Designing a minibinder for a HigA family antitoxin

An arginine stands on one of this target's helices, offering a positive charge at its tip and a greasy stalk beneath. Nearby lie hydrophobic helix residues, a short loop and the chain's N-terminal stretch. The protein is a HigA family addiction module antitoxin from Actinomycetes, and the binder is a 65-residue miniprotein with two helices.

Target sequence: MSDFAPIHPEEILATEFLAPLGINPYKLAQATHLDQTRIGQIIKGQRAVTATTALRLSRALGTSEMFWVNLQSRYDTEVAKESEHADLDSITPLVCAADEVAPTVKVSTKVARKPNLLRHK

Starting binder: MSKRKLSKKEIKSLEIIKEIVLEEYENYRKEMKEYYKENGKPKPPKAYKIIASLLSKIDKILKEQ

Structure prediction before any mutation:
Amino acid sequence: MSDFAPIHPEEILATEFLAPLGINPYKLAQATHLDQTRIGQIIKGQRAVTATTALRLSRALGTSEMFWVNLQSRYDTEVAKESEHADLDSITPLVCAADEVAPTVKVSTKVARKPNLLRHK
Amino acid sequence: MSKRKLSKKEIKSLEIIKEIVLEEYENYRKEMKEYYKENGKPKPPKAYKIIASLLSKIDKILKEQ
């Protein structure tokens, strides 16, 4: 039994969704159209939730499309930061924000957008 | 009941997850208002109750830190 409140996506999936709803891994595999081995690995935390798996979970469990992918992505980022922090700290940026002129790369400075993609006339 | 103190990194992670869960909760609230307007009765889906419960659990853990 976990002695702390784990915050990774497979714990939320198993303890907050599957158990209270009475959904076993076989039933989940059927509903998501995924094989039971992959589902079992996800529930055990042995396999990450990919984007396509996240969409299938969202459809089966009634969450928004981004819910599971956001949880997984956040978890993966934190794990990577912990396991690779020394190597990550050694990376020298190729872009220095002060020297690169803050052109406000936000789209708002590019106001001349044209909807070229919709031509049905 | 587990009362383990979380590390500063675990607390930060939980706060970010709270933001994700909170956004999901607010989306459900908006969808329920639309559903009520169209159908005349507010019936929250089971996922809404799960999200609300999860948000409450996260808040409690953070307050205890």

All structures and binding effects here are predictions from computer-built interfaces, not measurements. At the start, the binder's first helix lies against the target's I7, F67, L71 and that arginine, R74, while its second covers the target's E16, F17 and L21. Each round changes the current lead, the best design so far, and is compared with it.

Round 1. V21A, in the first helix, makes the design more likely to bind, by the model. Valine only grazes the target's F67, as does alanine, while the binder's E19 gains a salt bridge to the target's R74. Alanine's preference for helices may contribute. This becomes the current lead.

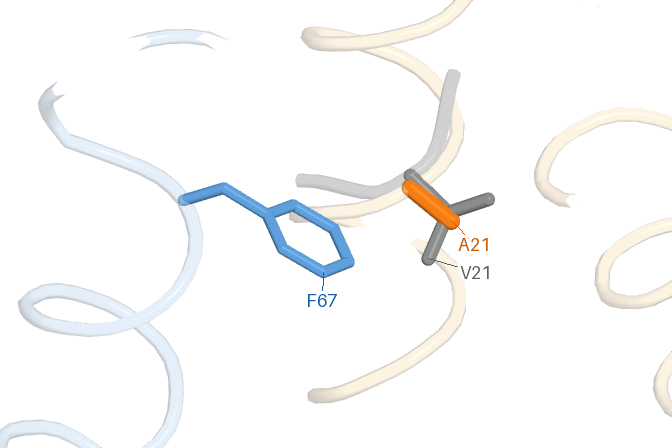
V21A beside the target's F67, with the old side chain in gray, the new one in orange and target residues in blue. In every panel, a dashed line is a polar contact in that particular model; a bond that most other predictions lack is treated as absent in the text.

Round 2. E26K reverses a charge on the first helix and is predicted to be harmless, with no gain either. Neither side chain keeps contact with the target, which probably explains the indifference. E26 stays.

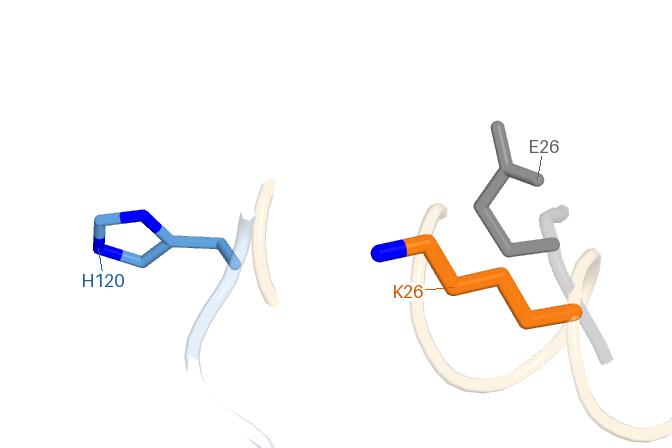
E26K, with the target's H120.

Round 3. With L14Y in the first helix and L54P in the second, the modelled interaction gets much weaker. The leucines had rested against the target's P6 and its I12 and E16, respectively; now no reliable pose emerges. A helix-breaking proline is the natural suspect, but the bulky tyrosine could share the blame. Both are dropped.

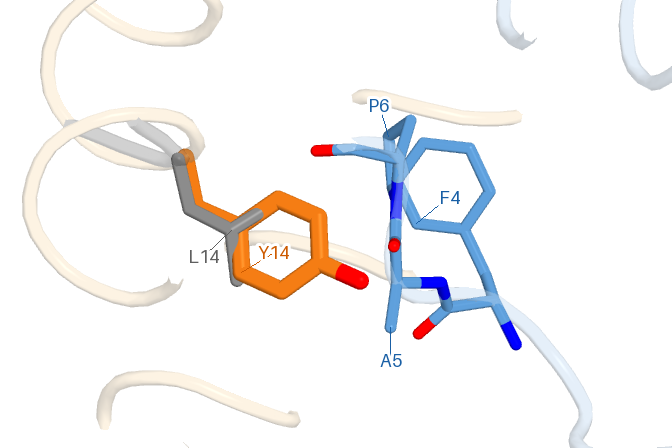
L14Y laid onto the earlier pose, near the target's F4, A5 and P6.

Round 4. K3Y and N27Y together are predicted to be helpful. Neither original residue held on to the target. Now Y3, in the binder's opening loop, meets the target's F4, and Y27, in the first helix, leans on the target's S64. Both rings plausibly add buried surface, though their shares cannot be separated here. The pair joins the lead.

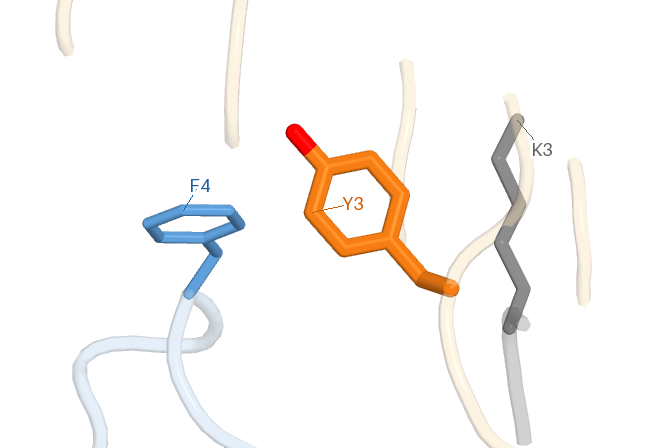
K3Y next to the target's F4.

Round 5. S13D leaves the design less likely to bind, by the model. This first-helix serine only brushed the target's I7. Aspartate presses against it, but brings a negative charge close to the target's E78, and repulsion is a likely cost. Serine remains.

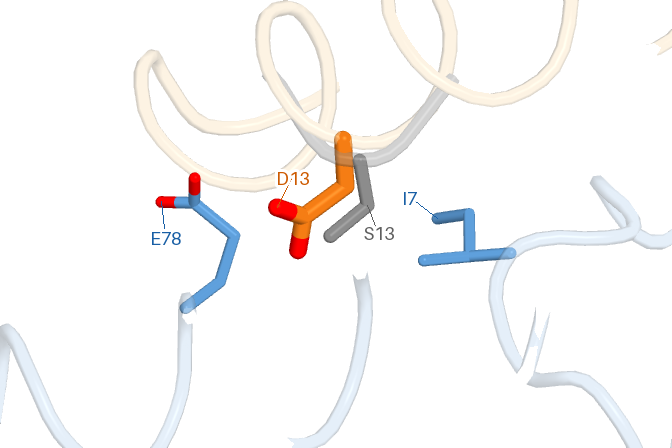
S13D with the target's I7 and E78.

Round 6. I20V trims a carbon from the middle of the first helix, and the modelled interaction gets stronger. Valine touches the same target residues as isoleucine: F67, N70, L71 and R74. The smaller group may let the helix settle differently, since the binder's K12 and S13 now reach the target's E78 and Y75, although a salt bridge to the target's E82 is among the losses. V20 is carried forward.

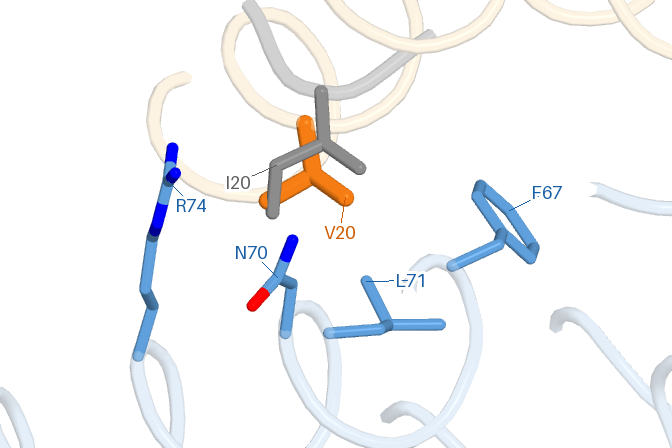
I20V among the target's F67, N70, L71 and R74.

Round 7. P44V, in the loop between the binder's helices, is predicted to be helpful. Neither proline nor valine makes lasting contact with the target, so the contacts do not explain the gain. The current lead takes on V44.

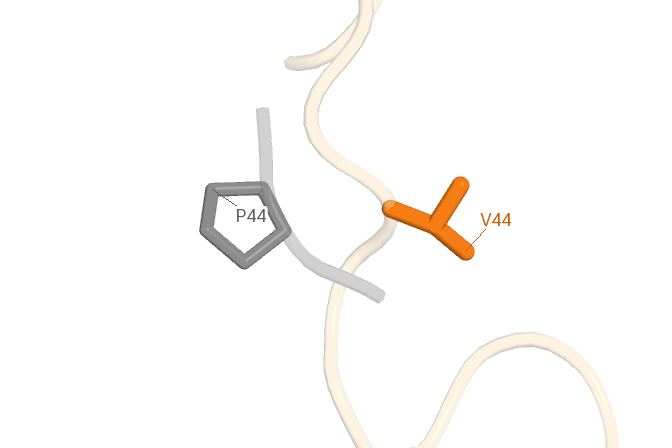
P44V, with the old binder laid onto the new pose and no target residue close enough to draw.

Round 8. After I17L, the design is far less likely to bind, by the model. From the first helix, isoleucine fits against the target's I7, I12 and L71. Leucine retains only I12, and the binder's Y3 loses its hold on the target's N-terminal stretch. The two side chains are isomers, so shape seems to be the issue. I17 stays.

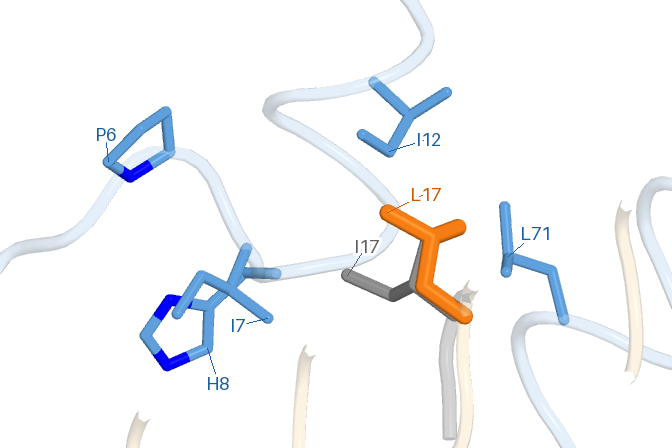
I17L amid the target's P6, I7, H8, I12 and L71.

Round 9. V20Q weakens the modelled interaction. Glutamine keeps valine's neighbours and even adds a hydrogen bond to the target's R74. That bond apparently fails to repay the cost of placing a polar amide beside the target's F67 and L71, and the lead keeps valine.

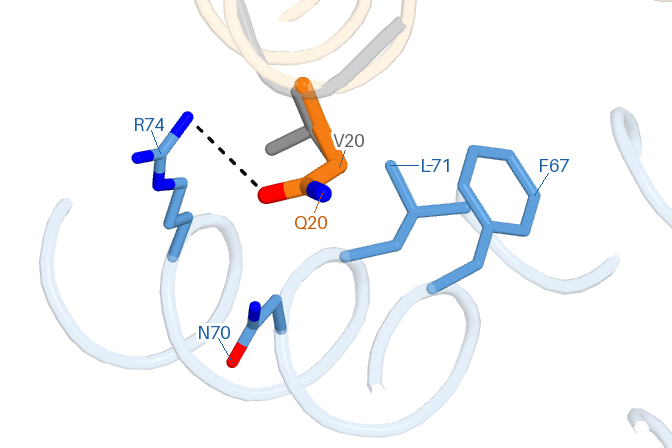
V20Q with the target's F67, N70, L71 and R74.

Round 10. I17V is predicted to be harmful. Valine still touches the target's I7, I12 and L71, but the binder's Y3 slips off the target's F4 and A5. Valine shares isoleucine's branch near the backbone and costs less than leucine did, suggesting that this spot needs both the branch and the full length. The change is discarded.

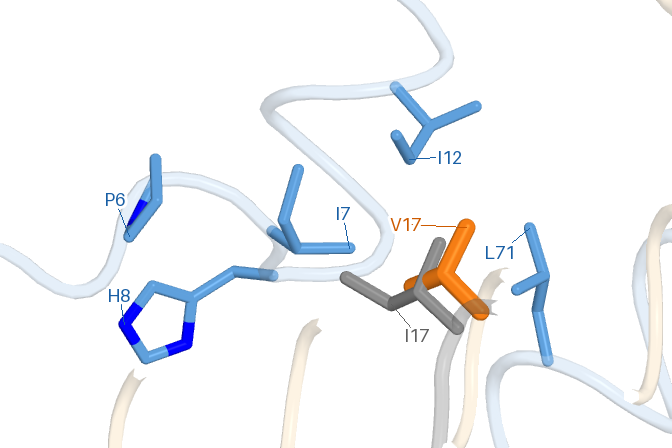
I17V facing the target's P6, I7, H8, I12 and L71.

Round 11. Pairing E23D with P45E makes the modelled interaction much weaker. In the first helix, E23 formed a salt bridge with the target's R74 that the shorter aspartate does not, and a new bridge from the binder's E19 is no rescue. Position 45 is off the interface before and after, but losing proline could unsettle its loop, so either change may be responsible. Neither is kept.

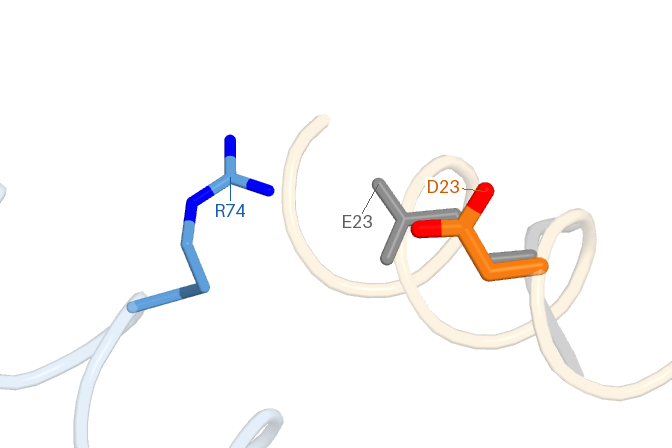
E23D near the target's R74.

Round 12. A21K and I50N leave the design far less likely to bind, by the model, and without a trustworthy pose. A21 sat at the edge of the target's F67, where lysine may be too large. I50, in the second helix, covered the target's F17 and L21, a greasy patch ill suited to short, polar asparagine. The effects cannot be separated, and the lead stands.

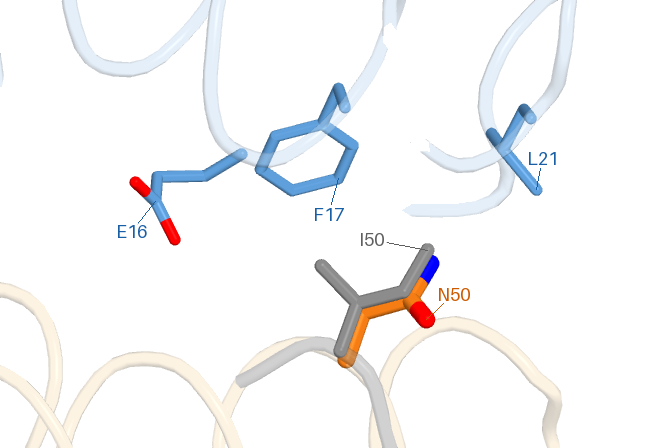
I50N laid onto the earlier pose, beside the target's E16, F17 and L21.

Round 13. E10L with V20S is predicted to be very harmful. Leucine touches the target's I7 as glutamate did. Serine hydrogen-bonds to the target's R74 but gives up all of valine's packing. The pose shifts, and the binder's Y3 comes away. Lost hydrophobic contact at position 20 is a plausible cause, though both first-helix changes may count. Both are rejected.

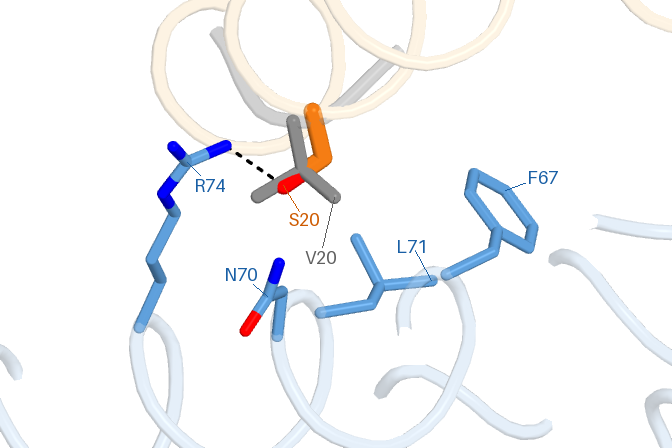
V20S with the target's F67, N70, L71 and R74.

Round 14. I16V leaves the modelled interaction about the same. Either residue reaches from the first helix to the target's R74 and E78, so the extra carbon seems dispensable. The lead retains I16.

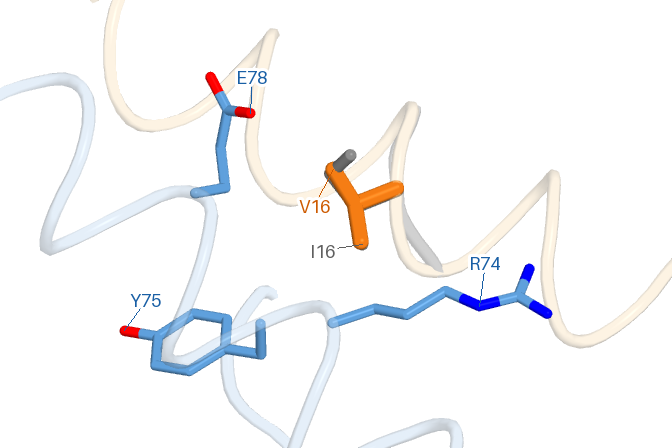
I16V alongside the target's R74, Y75 and E78.

Round 15. By the model, Y3D makes binding less likely. Tyrosine lay across the target's D3, F4 and A5, whereas aspartate finds no stable partner. This suggests that the ring added in round 4 does useful work, and it stays.

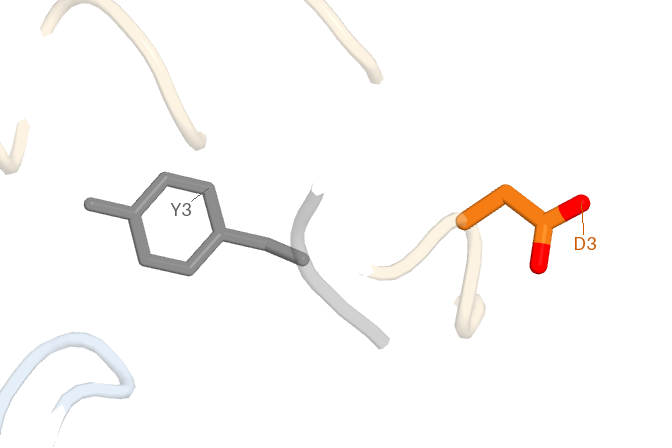
Y3D, with the old binder laid onto the new pose and no target residue within drawing range.

Round 16. The modelled interaction gets weaker with E10K. Lysine still touches the target's I7, but the pose moves and the binder's Y3 detaches, just as in the variant carrying E10L. Glutamate may help set the binder's position, though its own contact does not show how. E10 remains.

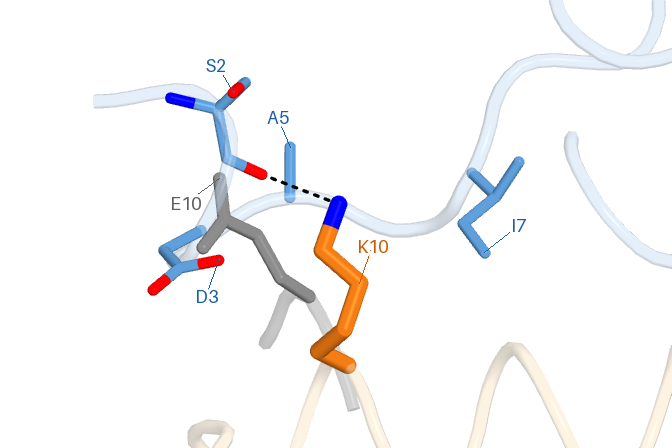
E10K near the target's S2, D3, A5 and I7.

Round 17. E19R and I50R together are predicted to be harmless, but no improvement. Binder position 19 only skims the target's R74 with either charge. R50 preserves isoleucine's contact with the target's F17 and L21, adds its P20, and hydrogen-bonds to the backbone of its E16. Arginine's long stalk may stand in for a hydrophobic side chain in a way asparagine cannot. The lead is unchanged.

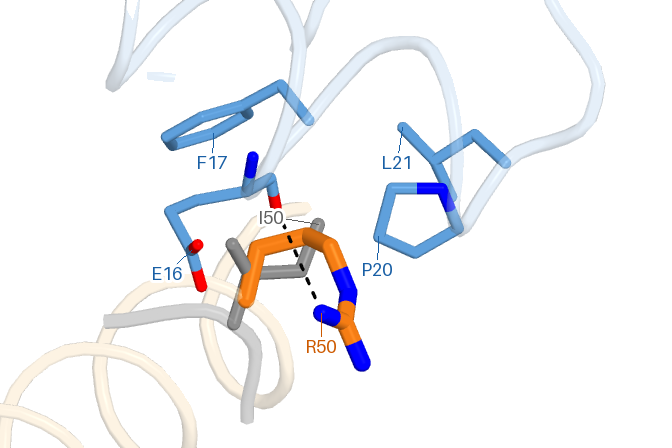
I50R against the target's E16, F17, P20 and L21.

Round 18. With Y28L, the design is about as likely to bind, by the model. This first-helix tyrosine by now only brushes the target's G62, T63 and S64, and leucine grazes just G62, so there was probably little to lose. Y28 stays.

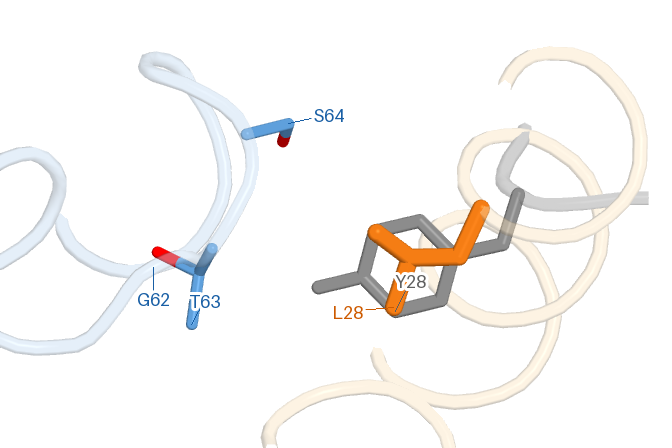
Y28L by the target's G62, T63 and S64.

Round 19. N39H, late in the first helix, is predicted to be neutral. Neither residue engages the target, and the change is not adopted.

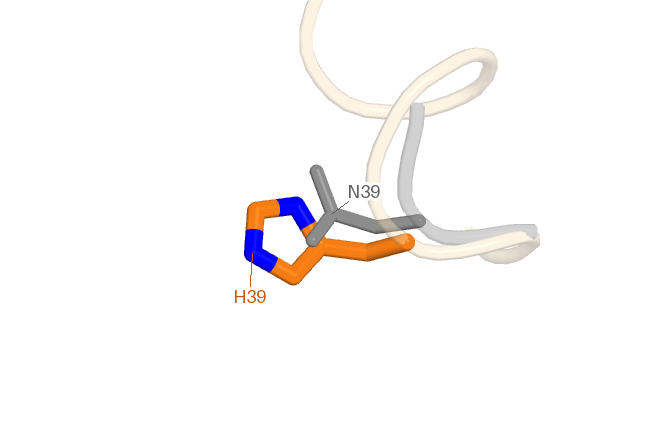
N39H, with the old binder laid onto the new pose and no target residue near enough to show.

The best design is the one from round 7, carrying K3Y, I20V, V21A, N27Y and P44V. By the model, it is far more likely to bind than the start, and its interface is predicted with confidence.

Final binder: MSYRKLSKKEIKSLEIIKEVALEEYEYYRKEMKEYYKENGKPKVPKAYKIIASLLSKIDKILKEQ

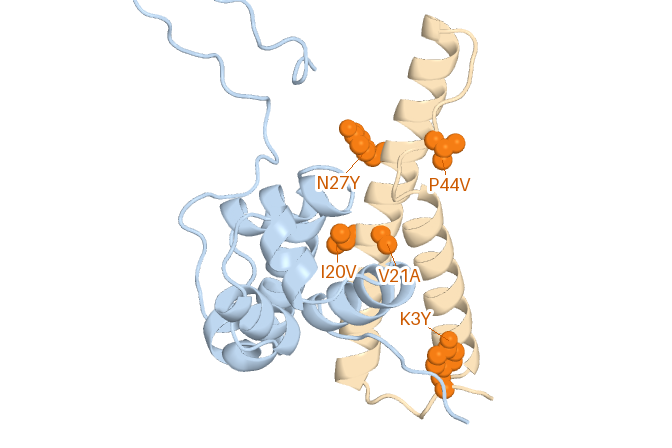
The final complex, with the target in pale blue, the binder in pale orange and side chains that differ from the start as orange spheres.

For this target, the predictions favor a closely fitted hydrophobic core: isoleucine at binder position 17, against the target's I7, I12 and L71, and valine at 20, against its F67, N70, L71 and R74. On the second helix, I50, I51 and L54 cover the target's I12, F17, L21 and F67, and position 50 appears to need a side chain with enough hydrocarbon to pack.

Around that core, the favored design has Y3 on the target's N-terminal stretch, Y27 on its S64, a small residue at 21 and glutamate at 10. Valine at 44 is preferred for unclear reasons. Polar links run from the binder's E23 to the target's R74, E24 to its S64, and K57 to its E16, though none was tested alone.

The predictions argue against reshaping position 17, trading hydrophobic character at 20 for a hydrogen bond, putting an acid at 3 or 13, or a lysine at 10. Proline at 54, asparagine at 50 and aspartate at 23 are also suspect, although each appeared only alongside another change.